The target was a DUF86 domain-containing protein from Bacillota.

Target sequence: MIEMIKKELDILEKYTEILSVAYTYDEEAFIHEPLIYGGAERFIILGLKSIVDVCRMVIDYCNFKRTDDYREMIRTLEYKKVYPSWLSESLVKNIKYIFTLKYDYLKYMNKKELYTLLEEIIRDFRHFKKYVLEYIV

Starting nanobody, numbered sequentially along the chain: QVQLVESGGGLVQAGGSLRLSCAASGFTVSDYALAWYRQAPGKEREWVAAISRGGSLTKYADSVKGRFTISRDNAKNTVYLQMNSLKPEDTAVYYCYVNIGGEYWGQGTQVTVSA

Here is the predicted structure of the unmutated complex.
């Protein structure tokens, strides 16, 4: 179980590395490169899915109260002190982007706003991995 | 304060090689991806190559793929651009770049490739 959680956190790190390289495009270059901003959208979604999967695995491993609500999964780990409230709040705010294909959340975002979101997402993904590893190891 | 200082530029004949260095300071360099850009006379600045913080992921513009290699030495806080098989169209000022909640550029180093 711990090894499965670690494996998913390594996958999250790979997505985070891709996003960090996309963030080396300056804002002007980013907003005019569909392959770059399209890739960023994709890997934000995949990274958020990995976070949900990790939350589910930690809840099961630690025998915390189960839920099917993604926001509640994120909040459960905060309540159990896996990570601080600032990270939980940011993840809960951004978890809606998992549903981008259904509701076009990232599609409607102008590319300057998407660029600004990248820094927050990269920060959150790195801290999520850090705090979860510190909790389970 | 954040500083990026490029070096290693110069004049080289077509087919030659140069190695650029970007010495970085004023932040935890090993936490960030860095990139090289270039700007030819009368042209807009273009992204050339980037490297992730641990060096495991590298990306290149199509125009330099297979000829340029980006690398880093986190112990020396330095990012490198090895440029092989240089062409006259590679003539530009080369800039190091990082985004750490704000965009930071080096002063640039001139690379001139003669026919």
């Amino acid at each position: 179980m711990i090894e499965m959680i670690k494996k998913e956190l390594d996958i999250l790190e790979k997505y985070t590395e891709i996003l960090s390289v996309a963030y080396t495009y300056d804002e002007e270059a980013f907003i005019h490169e569909p392959l770059i901003y399209g890739g960023a959208e994709r890997f934000i979604i995949l990274g958020l899915k990995s976070i949900v999967d990790v939350c589910r695995m930690v809840i099961d491993y630690c025998n915390f109260k189960r839920t099917d609500d993604y926001r509640e999964m994120i909040r459960t780990l905060e309540y159990k002190k896996v990570y601080p409230s600032w990270l939980s709040e940011s993840l809960v705010k951004n978890i809606k982007y998992i549903f981008t294909l259904k509701y076009d959340y990232l599609k409607y975002m102008n590319k300057k706003e998407l660029y600004t979101l990248l820094e927050e997402i990269i920060r959150d993904f790195r801290h999520f991995k850090k705090y979860v590893l510190e909790y389970i190891v | 304060q954040v500083q990026l200082v490029e070096s290693g530029g110069g004049l080289v004949q077509a087919g030659g090689s140069l190695r650029l260095s970007c010495a970085a300071s004023g932040f935890t360099v090993s936490d960030y991806a860095l990139a090289w850009y270039r700007q030819a006379p009368g042209k807009e600045r273009e992204w050339v190559a980037a490297i992730s913080r641990g060096g495991s992921l590298t990306k290149y513009a199509d125009s330099v793929k297979g000829r340029f290699t980006i690398s880093r030495d986190n112990a020396k806080n330095t990012v490198y651009l090895q440029m092989n098989s240089l062409k006259p169209e590679d003539t530009a000022v080369y800039y190091c770049y990082v985004n750490i909640g704000g965009e930071y550029w080096g002063q640039g180093t001139q690379v001139t490739v003669s026919a």

No experiment stands behind the structures or binding outcomes below; all are computed predictions.

## Design 1

The starting nanobody, the initial reference, received p.Gly54Thr and p.Leu57Tyr in CDR2. Gly54 had no steady contact, while Leu57 lay against target Glu17, Ile18 and Val21. Here the mutations sharply lowered predicted binding. No reliable pose emerged. The β-branched threonine may have strained the loop, but neither mutation was isolated.

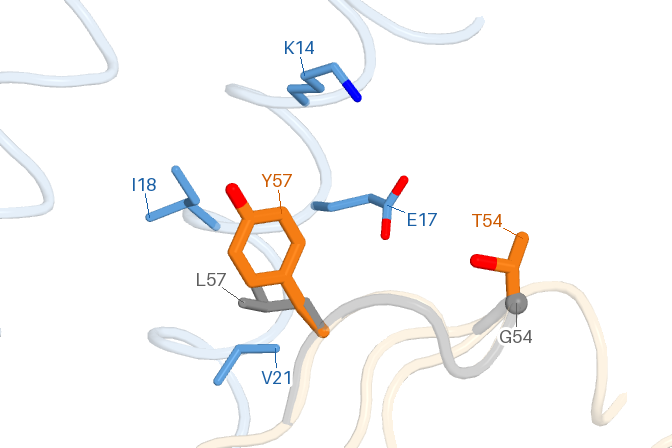
p.Gly54Thr and p.Leu57Tyr on the reference pose near target Glu17, Ile18 and Val21, with old side chains gray, new ones orange and target residues blue. Dashes in these pictures mark polar contacts in a single prediction; the text goes by what most predictions agree on, which may be fewer bonds.

## Design 2

p.Asn99Ser and p.Gly101His altered CDR3. Asn99 hydrogen-bonded to target Tyr23 and Tyr115, and the Gly101 backbone to target Glu119. The variant was rejected, with far weaker predicted binding. Its position was unresolved; serine may have been too short to bridge both tyrosines.

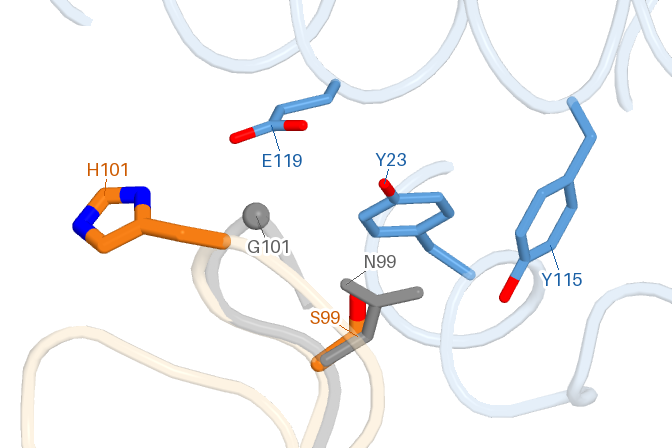
p.Asn99Ser and p.Gly101His on the reference pose, with target Tyr23, Tyr115 and Glu119.

## Design 3

p.Arg53Lys and p.Lys59Arg exchanged basic residues in CDR2. Arg53 formed a salt bridge with target Glu13 and rested against the like-charged target Arg126; Lys59 contacted target Val21. The pair was notable for greatly impairing predicted binding. No dependable pose remained, suggesting that side-chain shape mattered beyond charge.

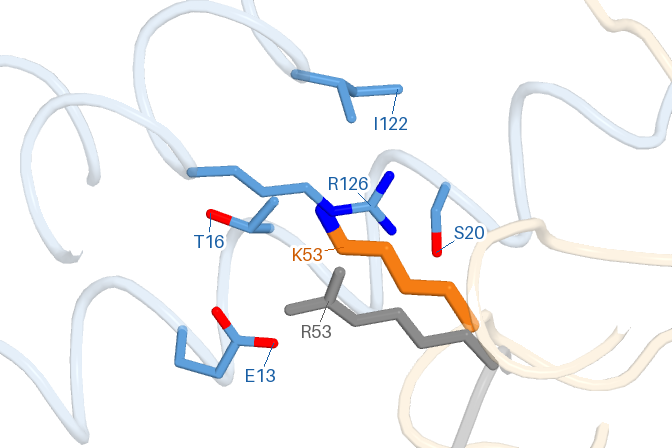
p.Arg53Lys on the reference pose, with target Glu13, Ser20 and Arg126.

## Design 4

p.Asp31Leu in CDR1 accompanied p.Leu57Thr. Asp31 made a backbone hydrogen bond with target Arg126, and Leu57 covered target Glu17, Ile18 and Val21. The variant was predicted to bind much less strongly. It could not be placed reliably. Losing an acid near the arginine, or shrinking the hydrophobic cover, could have been responsible.

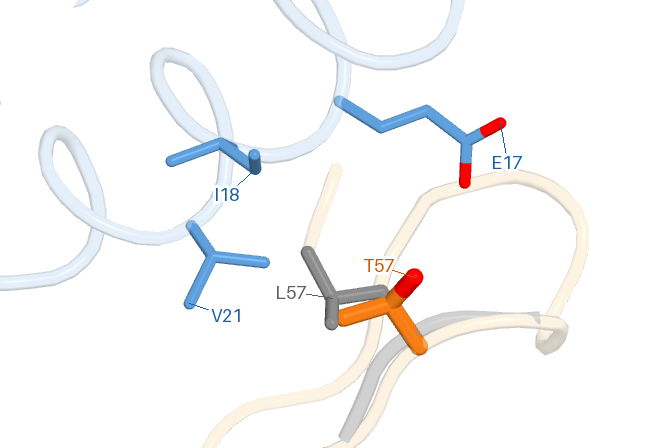
p.Leu57Thr on the reference pose, with target Glu17, Ile18 and Val21.

## Design 5

p.Ser52Lys in CDR2 was combined with p.Gly101Leu. Ser52 hydrogen-bonded to target Glu17, and the Gly101 backbone to target Glu119. Here predicted binding fell steeply. The pose was uncertain; despite its complementary charge, lysine may not have fitted the space that serine occupied.

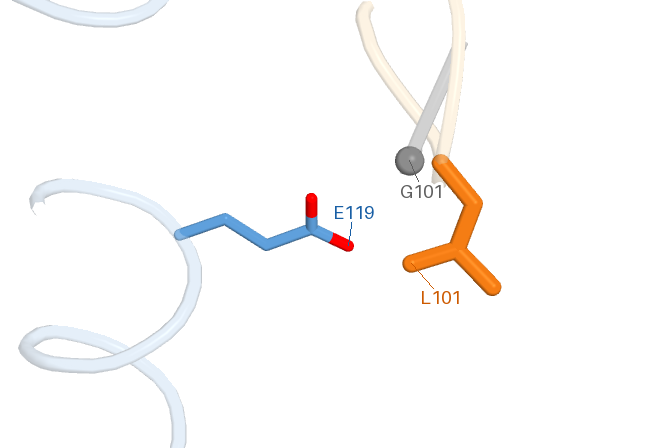
p.Gly101Leu on the reference pose, with target Glu119.

## Design 6

p.Leu34Ile in CDR1 was paired with p.Gly101Ala. Leu34 only grazed target Thr24, while Gly101 bonded to target Glu119 through its backbone. The variant became the reference, with far stronger predicted binding. Both positions retained their contacts, and new backbone hydrogen bonds joined binder Arg53 to target Ser20 and binder Gly54 and Gly55 to target Glu17. CDR2 may have been seated better indirectly, although neither mutation could be credited alone.

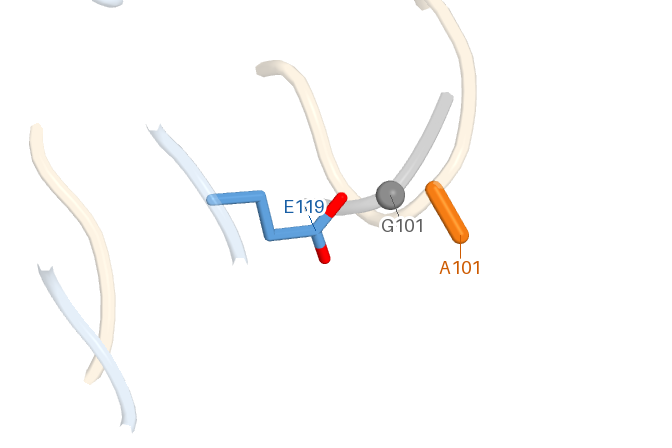
p.Gly101Ala, with target Glu119.

## Design 7

p.Lys59Ile was combined with p.Tyr97Asn in CDR3. Lys59 contacted target Val21; Tyr97 lay on target Thr24 and Asp26 and hydrogen-bonded to target Tyr115. The pair stood out for severely impairing predicted binding. No convincing pose was obtained, possibly because asparagine could not replace the ring's broad packing surface.

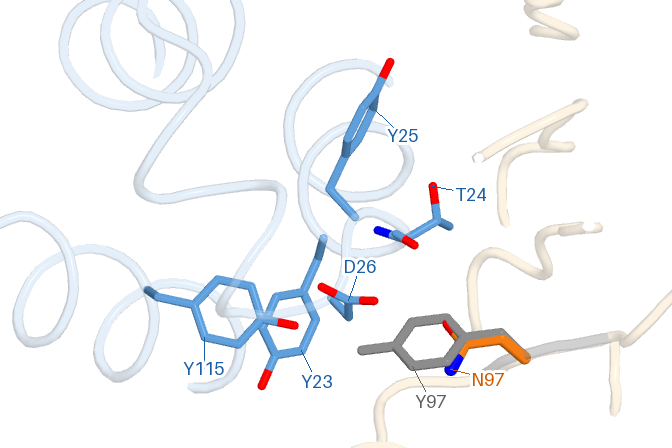
p.Tyr97Asn on the reference pose, with target Thr24, Asp26 and Tyr115.

## Design 8

p.Arg53Lys was paired with p.Ala101Tyr. Arg53 engaged target Glu13, Ser20 and Arg126, and the Ala101 backbone bonded to target Glu119. The variant was expected to bind far less strongly. Its placement was unreliable. Lysine may have substituted poorly for the flat guanidinium group, or tyrosine may have crowded CDR3.

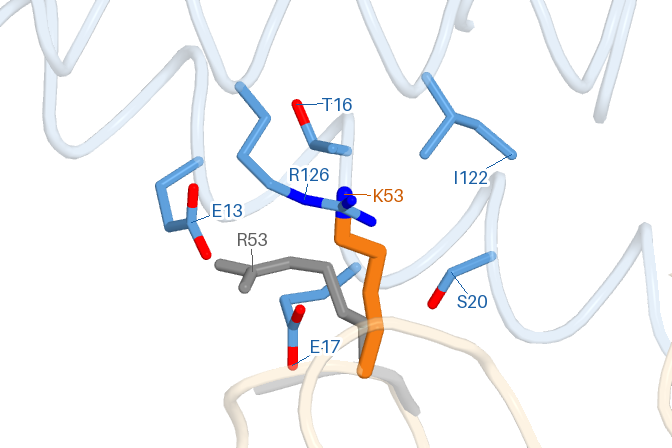
p.Arg53Lys on the reference pose, with target Glu13, Ser20 and Arg126.

## Design 9

p.Arg53Gly and p.Ala101Leu changed the same positions, where arginine bridged to target Glu13 and alanine bonded to target Glu119. Here the mutations lowered predicted binding. Gly53 merely brushed target Glu17 and Ser20, and binder Ser56 lost a backbone bond to that glutamate. Leu101 rested on target Glu119 without the hydrogen bond, which probably did not offset the missing arginine contacts.

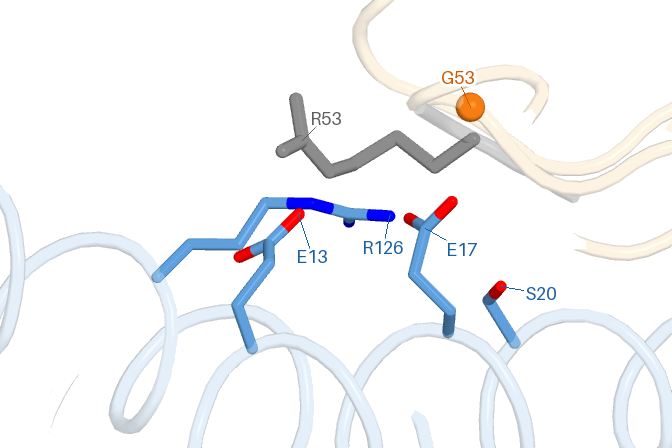
p.Arg53Gly, with target Glu13, Glu17, Ser20 and Arg126.

## Design 10

p.Ala35Ser in CDR1 accompanied p.Asn99Ser. Ala35 sat against target Thr24, and Asn99 bridged target Tyr23 and Tyr115. The variant was discarded, its predicted binding being much weaker. As in design 2, serine at 99 coincided with an unresolved pose, implicating the lost amide, though added polarity at 35 may have contributed.

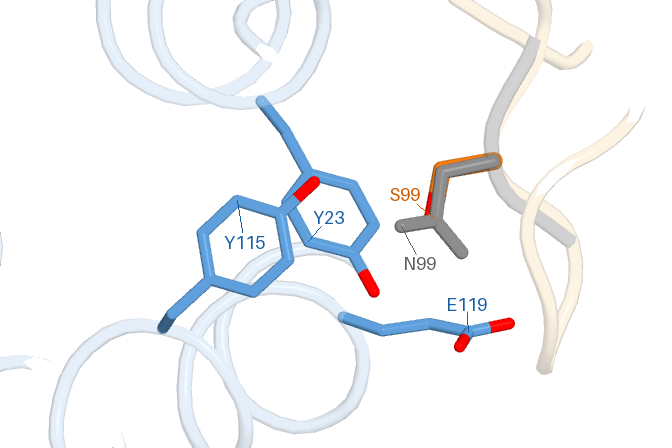
p.Asn99Ser on the reference pose, with target Tyr23, Tyr115 and Glu119.

## Design 11

p.Ile51Leu and p.Arg53Lys both lay in CDR2. Ile51 scarcely reached target Val21, whereas Arg53 engaged target Glu13, Ser20 and Arg126. The pair was of interest because it greatly impaired predicted binding. Leu51 made no steady contact, and binder Gly55 and Ser56 lost their backbone bonds to target Glu17. Lys53 stayed beside target Arg126 without the salt bridge, probably leaving the repulsion uncompensated.

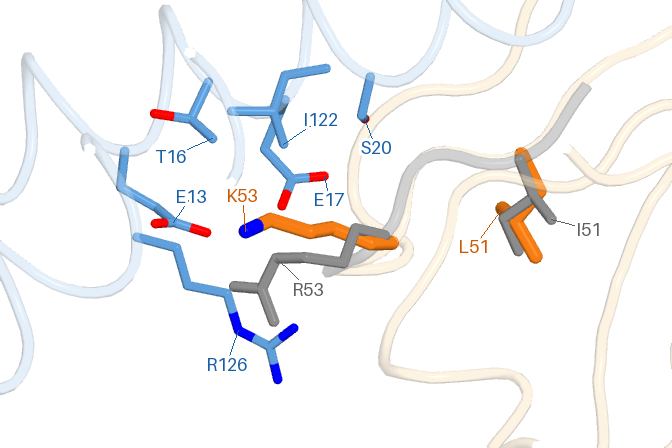
p.Ile51Leu and p.Arg53Lys, with target Glu13, Glu17 and Arg126.

## Design 12

p.Arg53Tyr was combined with p.Ile100Met in CDR3. Arg53 lay between the opposite charges of target Glu13 and Arg126, while Ile100 grazed target Glu119. The variant was predicted to bind more strongly and became the reference. Tyr53 packed against target Thr16, Glu17, Ser20 and Arg126; Met100 remained peripheral. Broad packing without charge repulsion plausibly outweighed losing the salt bridge, the bonds from binder Gly55 and Ser56 to target Glu17, and the contact of binder Trp105 with target Asp26. The tyrosine was not tested alone, however.

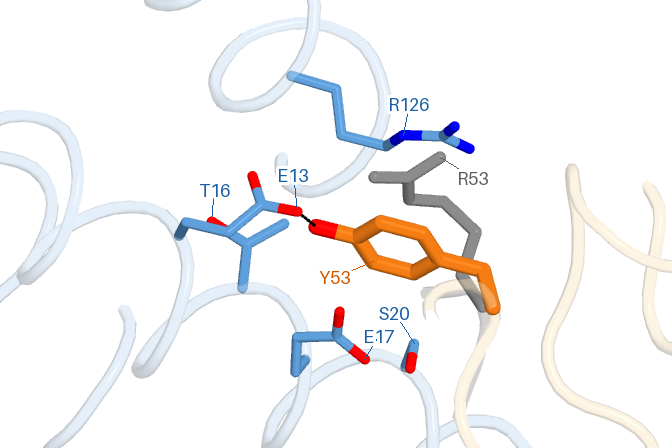
p.Arg53Tyr, with target Thr16, Glu17, Ser20 and Arg126.

## Design 13

p.Tyr32Trp in CDR1 accompanied p.Tyr97Phe. Tyr32 brushed target Glu119, and Tyr97 now contacted only target Thr24 and Asp26. Here predicted binding held about steady, and the reference was unchanged. Trp32 made no lasting contact, Phe97 preserved the packing, and binder Trp105 regained target Asp26. The hydroxyl at 97 therefore appeared dispensable.

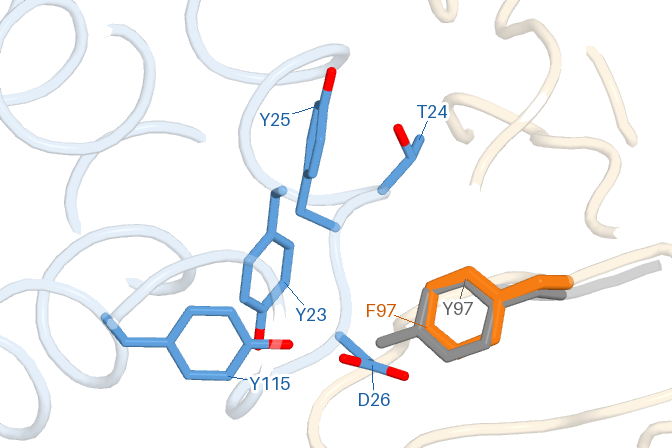
p.Tyr97Phe, with target Thr24, Asp26 and Tyr115.

## Design 14

p.Ala33Val in CDR1 was paired with p.Asn99Arg. Ala33 sat against target Ser20, and Asn99 bonded to target Tyr23 and Tyr115. The variant was set aside, with far poorer predicted binding. No trustworthy pose was found; either larger side chain may have overfilled a close-fitting site.

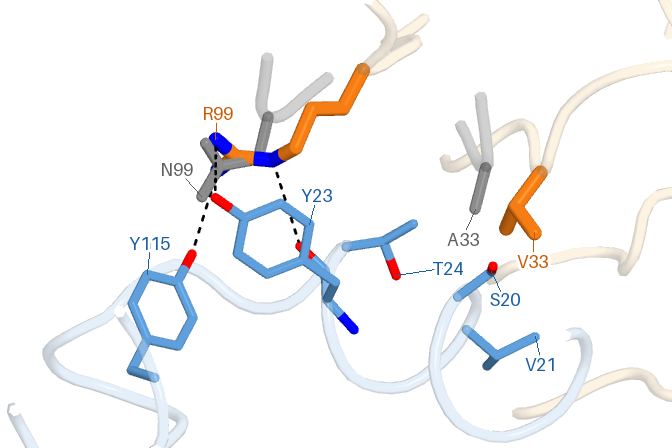
p.Ala33Val and p.Asn99Arg, with target Ser20, Tyr23 and Tyr115.

## Design 15

p.Leu57Tyr was combined with the reversion p.Ala101Gly. Leu57 covered target Ile18 and Val21, and the Ala101 backbone bonded to target Glu119. The pair was notable for improving predicted binding, and the variant became the reference. Tyr57 covered the same residues, while Gly101 lost the hydrogen bond. Binder Ala50 gained target Val21, and binder Gly55 regained its bond to target Glu17. The ring may have suited this hydrophobic patch, suggesting that design 1 had suffered from its threonine or its different background.

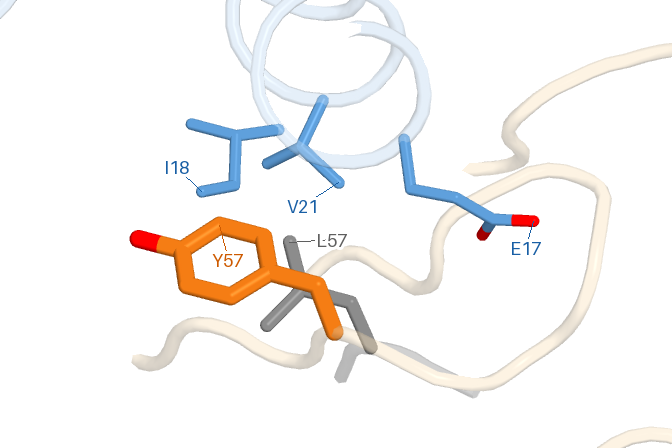
p.Leu57Tyr, with target Glu17, Ile18 and Val21.

## Design 16

p.Gly55Asn and p.Lys59Arg altered CDR2, where the Gly55 backbone bonded to target Glu17 and Lys59 contacted target Val21. The variant was expected to bind less strongly. Both interactions persisted, and binder Ser56 added a backbone bond to target Glu17, so the contacts did not explain the decline.

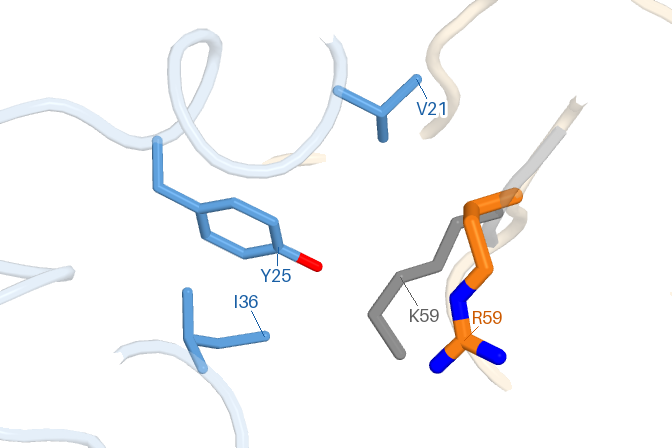
p.Lys59Arg, with target Val21, Tyr25 and Ile36.

## Design 17

p.Ile51Val accompanied p.Gly54Leu. Ile51 grazed target Val21, and the Gly54 backbone bonded to target Glu17. Here predicted binding stayed about level, and the reference was retained. Val51 remained marginal, while Leu54 kept the bond and packed against target Glu13 and Glu17. Nearby contacts were added, but binder Asp31 exchanged its hydrogen bond with target Arg126 for packing. Leucine against two acidic residues may have offered little net benefit.

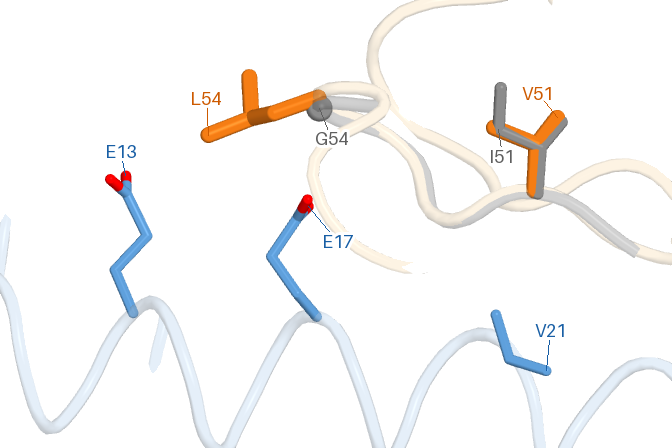
p.Ile51Val and p.Gly54Leu, with target Glu13, Glu17 and Val21.

## Design 18

p.Gly55Asn was paired with p.Tyr97Gln. Gly55 bonded to target Glu17 through its backbone, and Tyr97 rested on target Thr24. The variant was rejected, with much weaker predicted binding. The pose shifted: Gln97 hydrogen-bonded to target Tyr103, Asn55 had no steady contact, and framework Tyr37 lost its bond to the target Asp26 backbone. Since Asn55 had preserved the pose in design 16, losing the ring at 97 was the likelier cause.

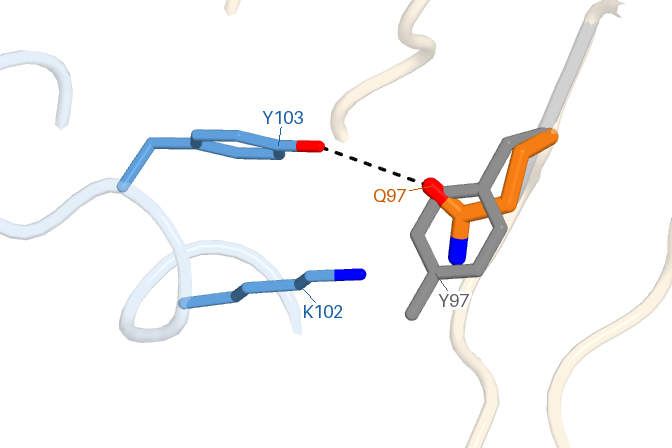
p.Tyr97Gln, with the previous binder overlaid on the new pose, beside target Lys102 and Tyr103.

## Interface requirements

Design 15 was best overall, carrying p.Leu34Ile, p.Arg53Tyr, p.Leu57Tyr and p.Ile100Met. It had a confidently modelled interface and far stronger predicted binding than the starting nanobody.

Final sequence: QVQLVESGGGLVQAGGSLRLSCAASGFTVSDYAIAWYRQAPGKEREWVAAISYGGSYTKYADSVKGRFTISRDNAKNTVYLQMNSLKPEDTAVYYCYVNMGGEYWGQGTQVTVSA

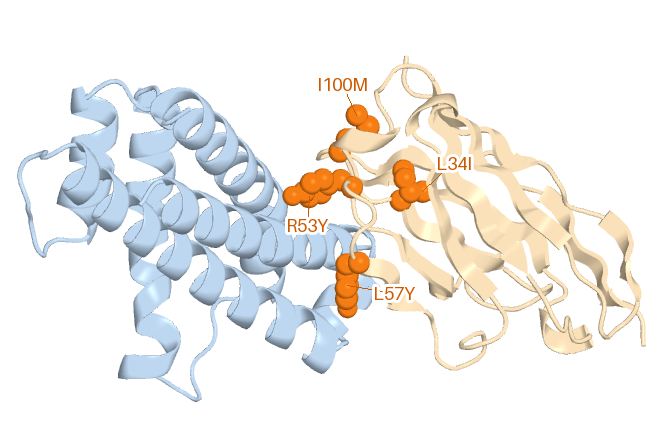
The final complex, with the target pale blue, the binder pale orange and side chains differing from the start as orange spheres.

The predictions favored a CDR2 fitted closely to the target helix, with binder Ser52, Gly54, Gly55 and Ser56 hydrogen-bonding to target Glu17. They favored a neutral aromatic residue at binder position 53, beside target Arg126, and another at 57, over target Ile18 and Val21. Binder Asp31 supplied a salt bridge to that arginine, while the small Ala33, Ala35 and Ala50 lay against target Ser20, Val21 and Thr24. Framework Tyr37 and Trp47 held target residues 24–26. In CDR3, the predictions favored an aromatic ring at 97 and asparagine at 99, bridging target Tyr23 and Tyr115.

Because mutations came in pairs, the substitutions to avoid were inferred rather than isolated. The predictions disfavored lysine or glycine at binder position 53, lysine at 52, asparagine at 55, polar amides at 97, replacement of Lys59 or Asn99, and side chains larger than alanine at 101.